# A helical minibinder against the chaperone Skp

The target is the outer membrane chaperone Skp (OmpH) from Geobacteraceae.

Target sequence: MKRFAAALLACAITAGTACAAPDTRIGTVDLQRAVTESKEGAAARADLLKRTEQANNELKALLSEADRMRQELEKESAQLSAEARAEKQRQYQKKLRDIQNRQREAQEELKQVEGDSLKKILAKFGVILEKIGNDNEYAVILDKSTGVYYAGKKTDVTPLLVKQADKEYQR

Starting binder: MSRAERDYEEALRPLARLARGVGVRPSREEIEEFRRVYEEYKESPSLVLALVQKQYEIIDRAMRRARQ

Here is the predicted structure of the unmutated complex.
Amino acid sequence: MKRFAAALLACAITAGTACAAPDTRIGTVDLQRAVTESKEGAAARADLLKRTEQANNELKALLSEADRMRQELEKESAQLSAEARAEKQRQYQKKLRDIQNRQREAQEELKQVEGDSLKKILAKFGVILEKIGNDNEYAVILDKSTGVYYAGKKTDVTPLLVKQADKEYQR
Amino acid sequence: MSRAERDYEEALRPLARLARGVGVRPSREEIEEFRRVYEEYKESPSLVLALVQKQYEIIDRAMRRARQ
Repeated sequence: MKRFAAALLACAITAGTACAAPDTRIGTVDLQRAVTESKEGAAARADLLKRTEQANNELKALLSEADRMRQELEKESAQLSAEARAEKQRQYQKKLRDIQNRQREAQEELKQVEGDSLKKILAKFGVILEKIGNDNEYAVILDKSTGVYYAGKKTDVTPLLVKQADKEYQR
Repeated sequence: MSRAERDYEEALRPLARLARGVGVRPSREEIEEFRRVYEEYKESPSLVLALVQKQYEIIDRAMRRARQ
């Protein structure tokens, strides 16, 4: 006798209202965050780290060579003529200048690689953001770093950008 | 030796070797400049690049001073 009350699932779970045709749908993007969170950004950082470690190892080896030259000069200096000692000192100073040049070259190369990687990533993001804007009927997508004091969370296309960028990236 | 003393001694060694090799003496202020670069970069992959750059700056300055 008497059945139990059944709890009915309300079918009012709104899976999102179909967007009204918005005349001014505005998106925002955090490009720095997008680069940081993307797979391509992570791969570029890993490559830059590897190149930096290689440069460090080269410089350490060169510094060890120079210090050996200094030690030999100090041990032998009393036994060398003034002319022979001046020549060895000159060779040592040339080695130091070579190391300085190598350090500057390494630093310049790392800067260039970093800049080129970022430029490539941002160019790809630009193309993807244009597609996001068209596909979702955005009137404009603004970069948060360019004077946006407030952006509601629903304006933020950064996760969608990262998701699409990662889908297109093959490494 | 404490970890802090080892870390500081390791940071100073390349500068001291370079200064001895070219026969100059960095000032106390220049040694402090070098220490600040070490403290700034000690957890960075760029530590060696930064220290090599700073040590040459210090040595160039000391060499110019010795010629005056």

Every structure and binding outcome here comes from computation, not measurement.

## The face around target Lys60

Trial 1 puts glutamine in place of the binder's Val48, and predicted binding is sharply reduced. The valine, on helix 3, rests against target Asn56 and Lys60, whereas the variant cannot be placed reliably. A longer, polar side chain probably suits this close fit poorly.

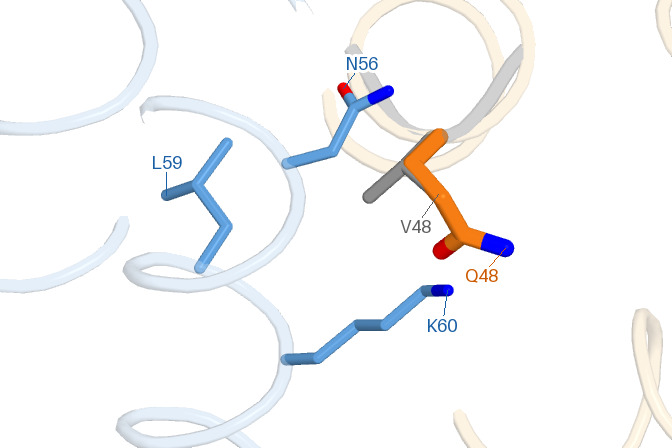
Glutamine (orange) in place of Val48 (gray), overlaid on the parent pose, with target Asn56, Leu59 and Lys60 (blue). The close-ups each come from a single predicted structure, whose polar contacts are dashed; the text counts only contacts that most of the models share.

With tryptophan in place of Glu10 in trial 2, predicted affinity increases greatly. The glutamate, on helix 1, has no lasting contact, but the indole lies against target Lys60 and Leu63, and binder Val52 now meets that leucine too. A broad ring can cover both a leucine and the aliphatic stem of a lysine, which plausibly explains the gain. This becomes the parent sequence, the one that subsequent edits build on and are compared with.

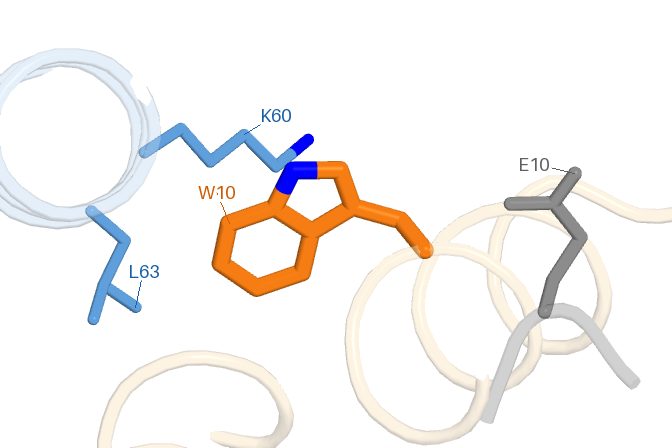
Tryptophan in place of Glu10, with target Lys60 and Leu63.

## The end of helix 1, the loop and helix 3

Trial 3, leucine in place of Val22, underperforms in silico. Near the end of helix 1, the leucine keeps the valine's contacts with target Tyr92 and Gln93 and adds Leu96. Elsewhere binder Leu18 trades target Asp67 for Leu96, while binder Tyr56 and Met63 slip off target Arg97 and Gln93, respectively. Those shifts may outweigh the local gain, and valine stays.

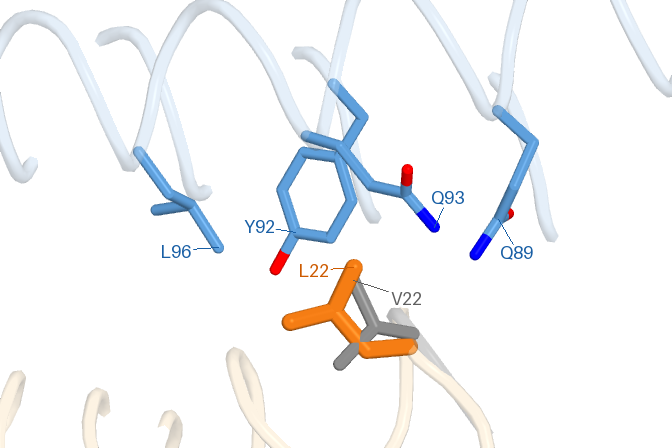
Leucine in place of Val22, with target Gln89, Tyr92, Gln93 and Leu96.

Glutamate in place of Ser46, in trial 4, is strongly disfavored by the calculation. The serine sits in the loop before helix 3 and only grazes target Thr52. The glutamate hydrogen bonds to target Tyr92, but with the binder docked differently, so this bond comes with the loss of the original arrangement.

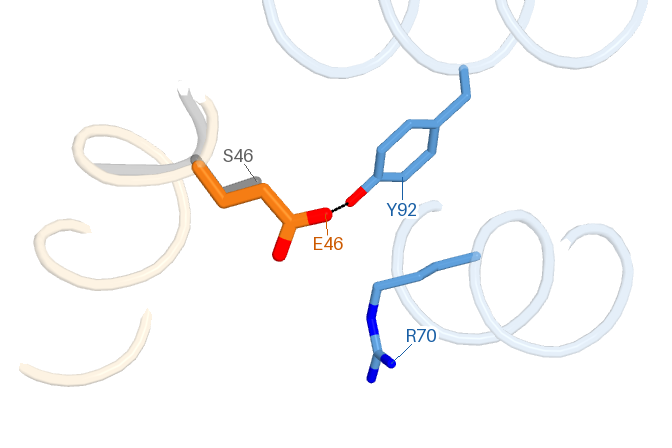
Glutamate in place of Ser46, with the parent overlaid on the new pose beside target Arg70 and Tyr92.

Trial 5 has phenylalanine in place of Tyr56, and predicted affinity decreases steeply. The tyrosine, on helix 3, lies against target Leu96, Arg97 and Gln100, and the variant has no dependable docking. Only a hydroxyl is removed, and the contacts do not explain so large an effect.

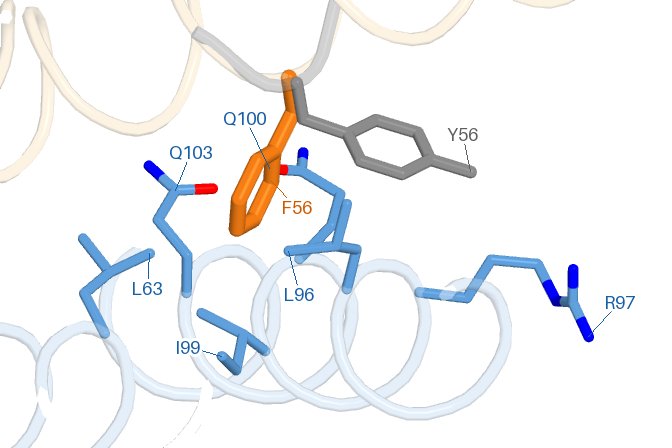
Phenylalanine in place of Tyr56, overlaid on the parent pose, with target residues including Leu96, Arg97 and Gln100.

In trial 6, methionine in place of Gln55 improves predicted binding. The glutamine, also on helix 3, brushes target Leu63, and the methionine makes no persistent contact. The benefit may be indirect: on helix 1, Leu18 moves from target Ala66 and Asp67 to the hydrophobic Leu63 and Leu96, and Arg17 shifts its packing from target Arg70 to Asp67. Met55 joins the parent sequence.

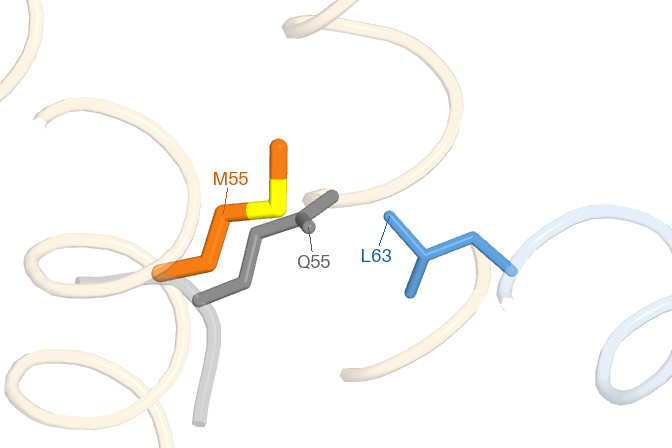
Methionine in place of Gln55, with target Leu63.

## Along the length of the contact face

Trial 7 combines tryptophan in place of Asp7, lysine in place of Arg17, and valine in place of both Leu49 and Gln53. Predicted binding is greatly reduced, and no convincing complex emerges. In the parent sequence, Asp7 and Arg17 form salt bridges with target Lys60 and Asp67, respectively. Binder Leu49 touches target Leu59 and makes a backbone hydrogen bond to Gln103, while binder Gln53 hydrogen bonds to target Gln107. With so much disturbed, no single edit can be blamed.

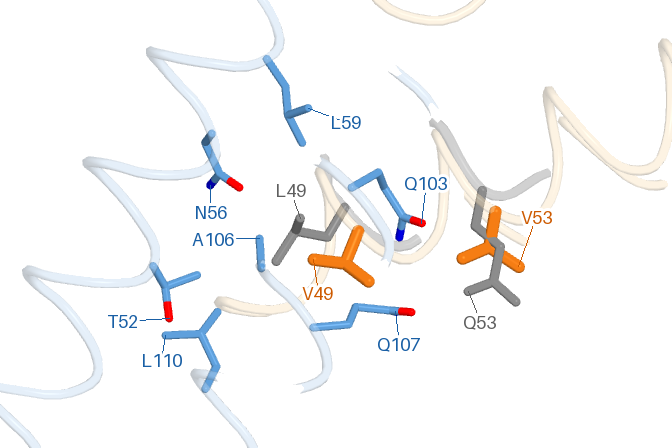
Valines in place of Leu49 and Gln53, overlaid on the parent pose, with target residues including Leu59, Gln103 and Gln107.

Trial 8 brings serine in place of Trp10, lysine in place of Arg17, aspartate in place of Gly21 and valine in place of Pro45. The set underperforms badly in silico, again without a trustworthy pose. Serine cannot supply the indole's surface. Binder Gly21 and Pro45 approach closely enough for backbone hydrogen bonds to target Gln89 and Asn56, respectively, and the proline also leans on target Leu49. Such spots may be sensitive to shape, though the effects cannot be separated.

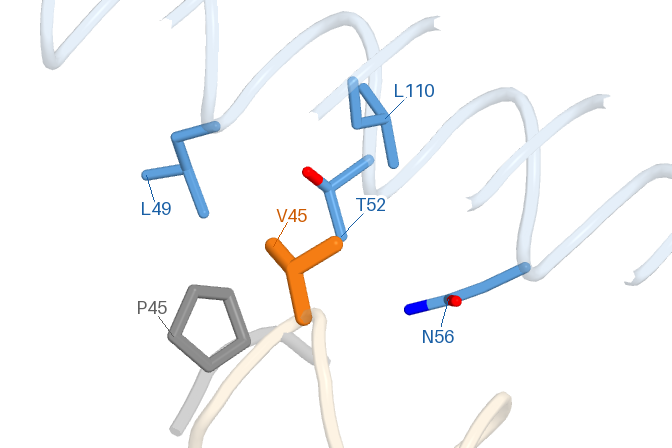
Valine in place of Pro45, overlaid on the parent pose, with target Leu49, Thr52, Asn56 and Leu110.

Trial 9 carries tyrosine in place of Trp10, serine in place of Ala19, aspartate in place of Glu43 and leucine in place of Tyr56. Predicted binding is essentially unchanged. Binder positions 19 and 43 stay clear of the target, and Tyr10 loses the tryptophan's contacts. Leu56 keeps target Ile99 and Gln100 but gives up Leu96, where the tyrosine packs and hydrogen bonds to the backbone. These losses are either tolerable or offset as binder Arg17 and Leu18 rearrange. None of the edits is kept.

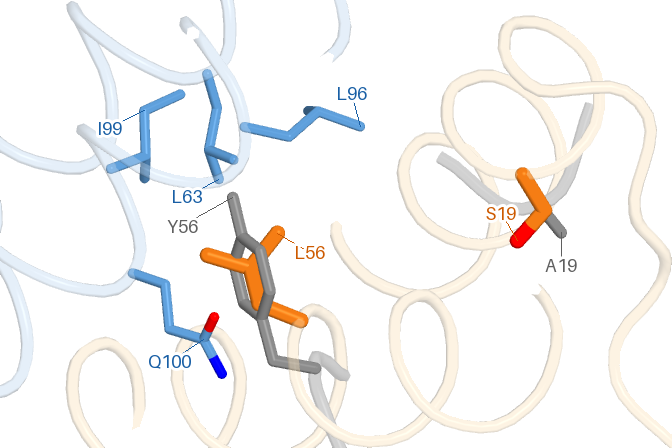
Leucine in place of Tyr56 and serine in place of Ala19, with target Leu63, Leu96, Ile99 and Gln100.

Trial 10 introduces tyrosine in place of Arg3, lysine in place of Arg17, alanine in place of Val22 and methionine in place of Leu49, and the calculation strongly disfavors it. Lys17 preserves the salt bridge to target Asp67, Ala22 only skims the surface, and Met49 extends to target Ala106 and Leu110. However, the bridge from binder position 3 to target Glu53 disappears, as does the bond from binder Gln53 to target Gln107. Added hydrophobic contact evidently does not rescue this combination.

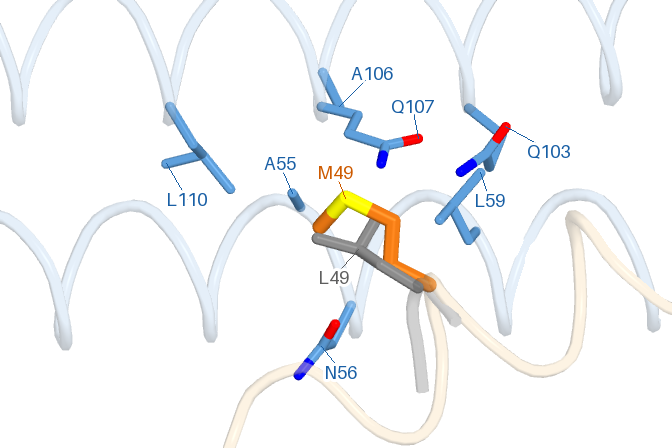
Methionine in place of Leu49, with target residues including Leu59, Gln103, Ala106 and Leu110.

## Around target Gln93, Gln107 and Asp67

Trial 11 returns to leucine in place of Val22, now alongside Met55, and predicted affinity holds about level. The valine in this background only grazes target Tyr92, Gln93 and Leu96. Leucine settles on the latter two, while binder Leu18 loses target Leu63. As in trial 3, local packing seems to be traded for contact elsewhere, and the parent sequence stands.

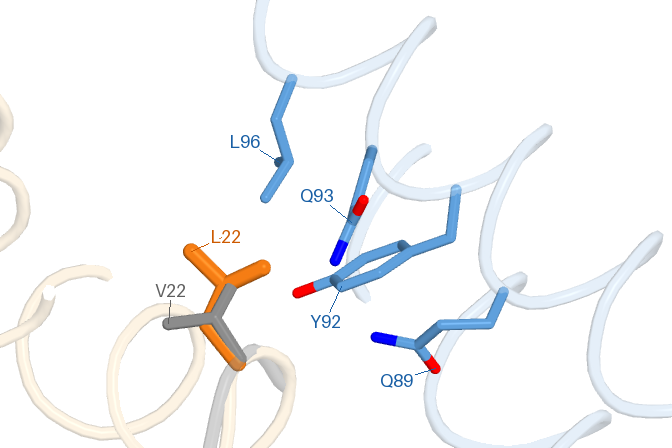
Leucine in place of Val22, with target Gln89, Tyr92, Gln93 and Leu96.

Serine in place of Gln53, in trial 12, leaves predicted binding about the same. The short side chain loses the hydrogen bond to target Gln107 and just reaches Gln103. That bond therefore appears dispensable, perhaps because water can satisfy the same polar groups. Glutamine is retained.

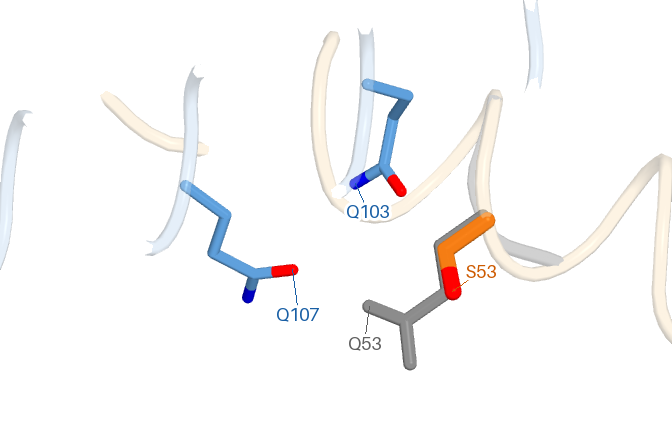
Serine in place of Gln53, with target Gln103 and Gln107.

Trial 13 places tyrosine in place of Arg17, and predicted affinity decreases markedly. The arginine pairs with target Asp67 despite the like charge of target Arg70 nearby. The neutral tyrosine rests on target Tyr92 instead, and the binder shifts: its Arg13 takes over Asp67, while its Trp10 leaves target Lys60 and Leu63. Arg17 thus seems to help hold helix 1 in register.

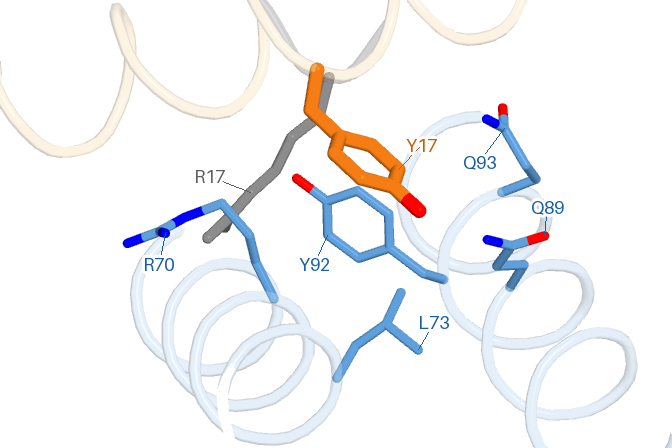
Tyrosine in place of Arg17, with the parent overlaid on the new pose and target residues including Arg70 and Tyr92.

Trial 14 has serine in place of Arg3, glutamate in place of Arg17, tyrosine in place of Leu18 and phenylalanine in place of Leu49. Predicted binding is heavily reduced. Phe49 spreads widely, over target residues including Ala55, Leu59, Ala106 and Leu110. Yet the salt bridges to target Glu53 and Asp67 are gone, and Tyr18 keeps target Leu96 but not Leu63. The lost charge pairs are plausible causes, although this trial isolates none of its edits.

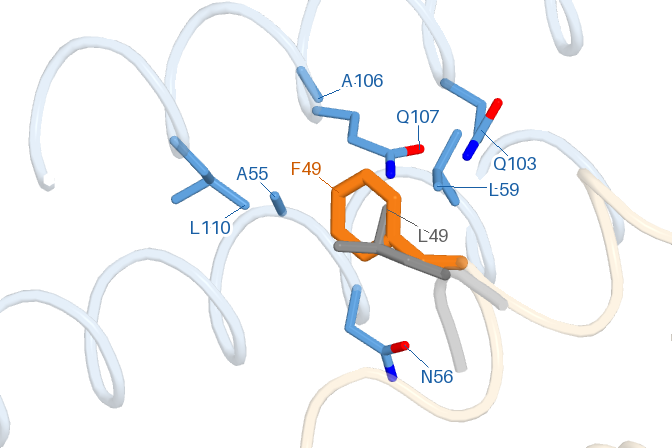
Phenylalanine in place of Leu49, with target residues including Ala55, Leu59, Ala106 and Leu110.

## The patch around target Leu96 and Gln100

Trial 15 combines methionine in place of Pro14, arginine in place of Val22, aspartate in place of Glu43 and leucine in place of Tyr56. It outperforms the parent sequence in silico. Where the proline only brushes target Leu63, Met14 lies against both Leu63 and Asp67, and methionine is generally better suited to a helix. Arg22 packs along target Tyr92, Gln93 and Leu96 and hydrogen bonds to Gln89 and Gln93. Leu56 covers target Leu96, Ile99 and Gln100, while Asp43 stays out of contact. The edits at 43 and 56 also appear in the neutral trial 9, which hints at Met14 or Arg22 without establishing either. All four are carried forward.

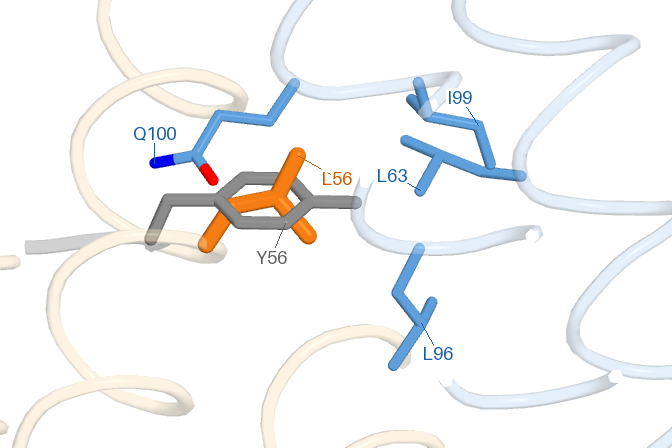
Leucine in place of Tyr56, with target Leu63, Leu96, Ile99 and Gln100.

Predicted binding is effectively unchanged in trial 16, with glutamate in place of Asp60. Either carboxylate hydrogen bonds from helix 3 to target Gln100, so the extra length seems immaterial. Aspartate stays.

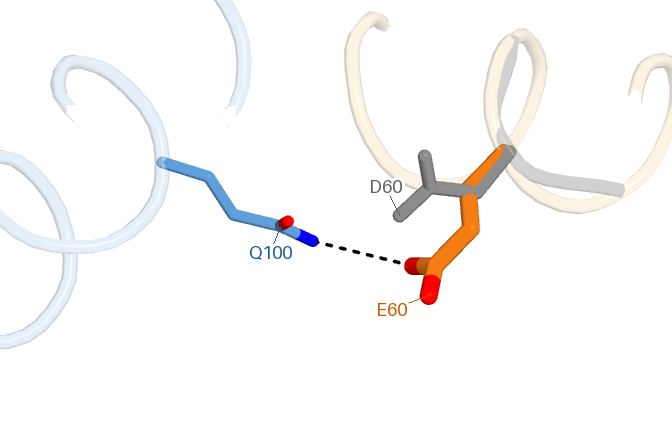
Glutamate in place of Asp60, with target Gln100.

Trial 17, glutamine in place of Arg22, performs comparably in silico. Glutamine keeps the hydrogen bond to target Gln89 and the packing on Tyr92 and Leu96, but lets go of Gln93. Neither that contact nor the positive charge appears necessary, though the parent sequence keeps its arginine.

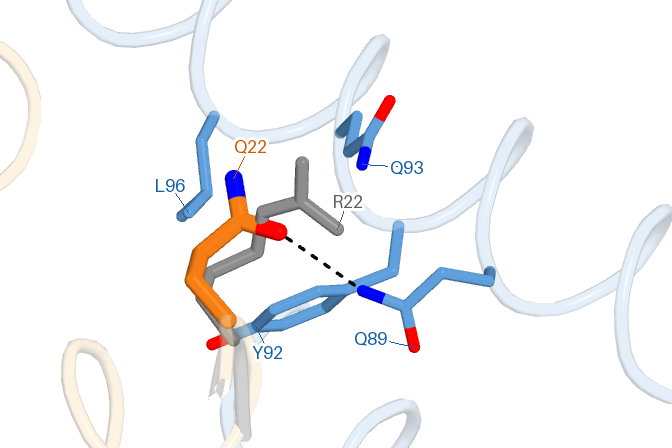
Glutamine in place of Arg22, with target Gln89, Tyr92, Gln93 and Leu96.

With phenylalanine in place of Leu56 in trial 18, predicted affinity stays much the same, and the edit is not adopted. The ring retains target Leu96, Ile99 and Gln100 and adds Leu63, which binder Met55 relinquishes. The same residue is strongly disfavored by the calculation in trial 5, so its effect apparently depends on the surrounding sequence.

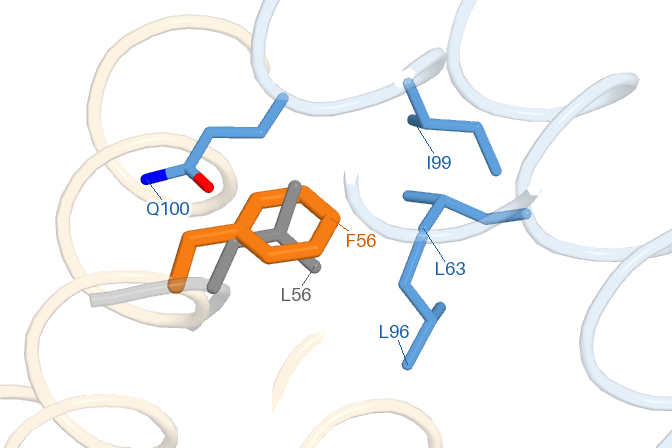
Phenylalanine in place of Leu56, with target Leu63, Leu96, Ile99 and Gln100.

## The interface as a whole

The best design is that of trial 15, carrying Trp10, Met14, Arg22, Asp43, Met55 and Leu56. Its interface is modelled with confidence, and its predicted binding is greatly improved over the start.

Final binder: MSRAERDYEWALRMLARLARGRGVRPSREEIEEFRRVYEEYKDSPSLVLALVQKMLEIIDRAMRRARQ

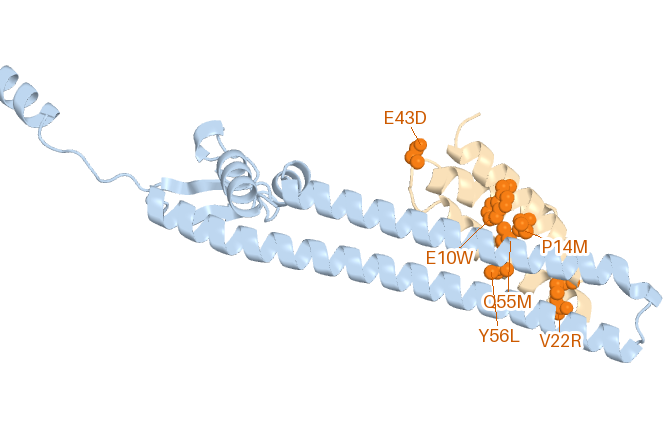
The final complex, with the target pale blue, the binder pale orange and side chains that differ from the start as orange spheres.

The predictions favor hydrophobic coverage of target Leu63 and Leu96. Binder Trp10, Met14, Val52 and Met55 gather around the former, and Leu18 and Leu56 meet the latter. Tryptophan at 10 is the largest isolated gain, although tyrosine passes in one combination. Position 56 accepts leucine or phenylalanine in the final background. Compact Val48 is favored over glutamine, with Pro45 and Leu49 completing that end of the interface.

Around this core, the modelled binder matches the target's charges: Arg3 with target Glu53, Asp7 with Lys60, Arg17 with Asp67 and Arg20 with Glu74. Every variant lacking Arg17 is strongly disfavored, though only tyrosine is tested alone. The target's glutamines appear more forgiving, accepting arginine or glutamine at binder position 22, glutamine or serine at 53, and either acid at 60.

The predictions argue against glutamate at binder position 46, and against combinations that enlarge position 49 while giving up helix 1 salt bridges. They favor added contact that leaves the existing docking and charge pairs intact.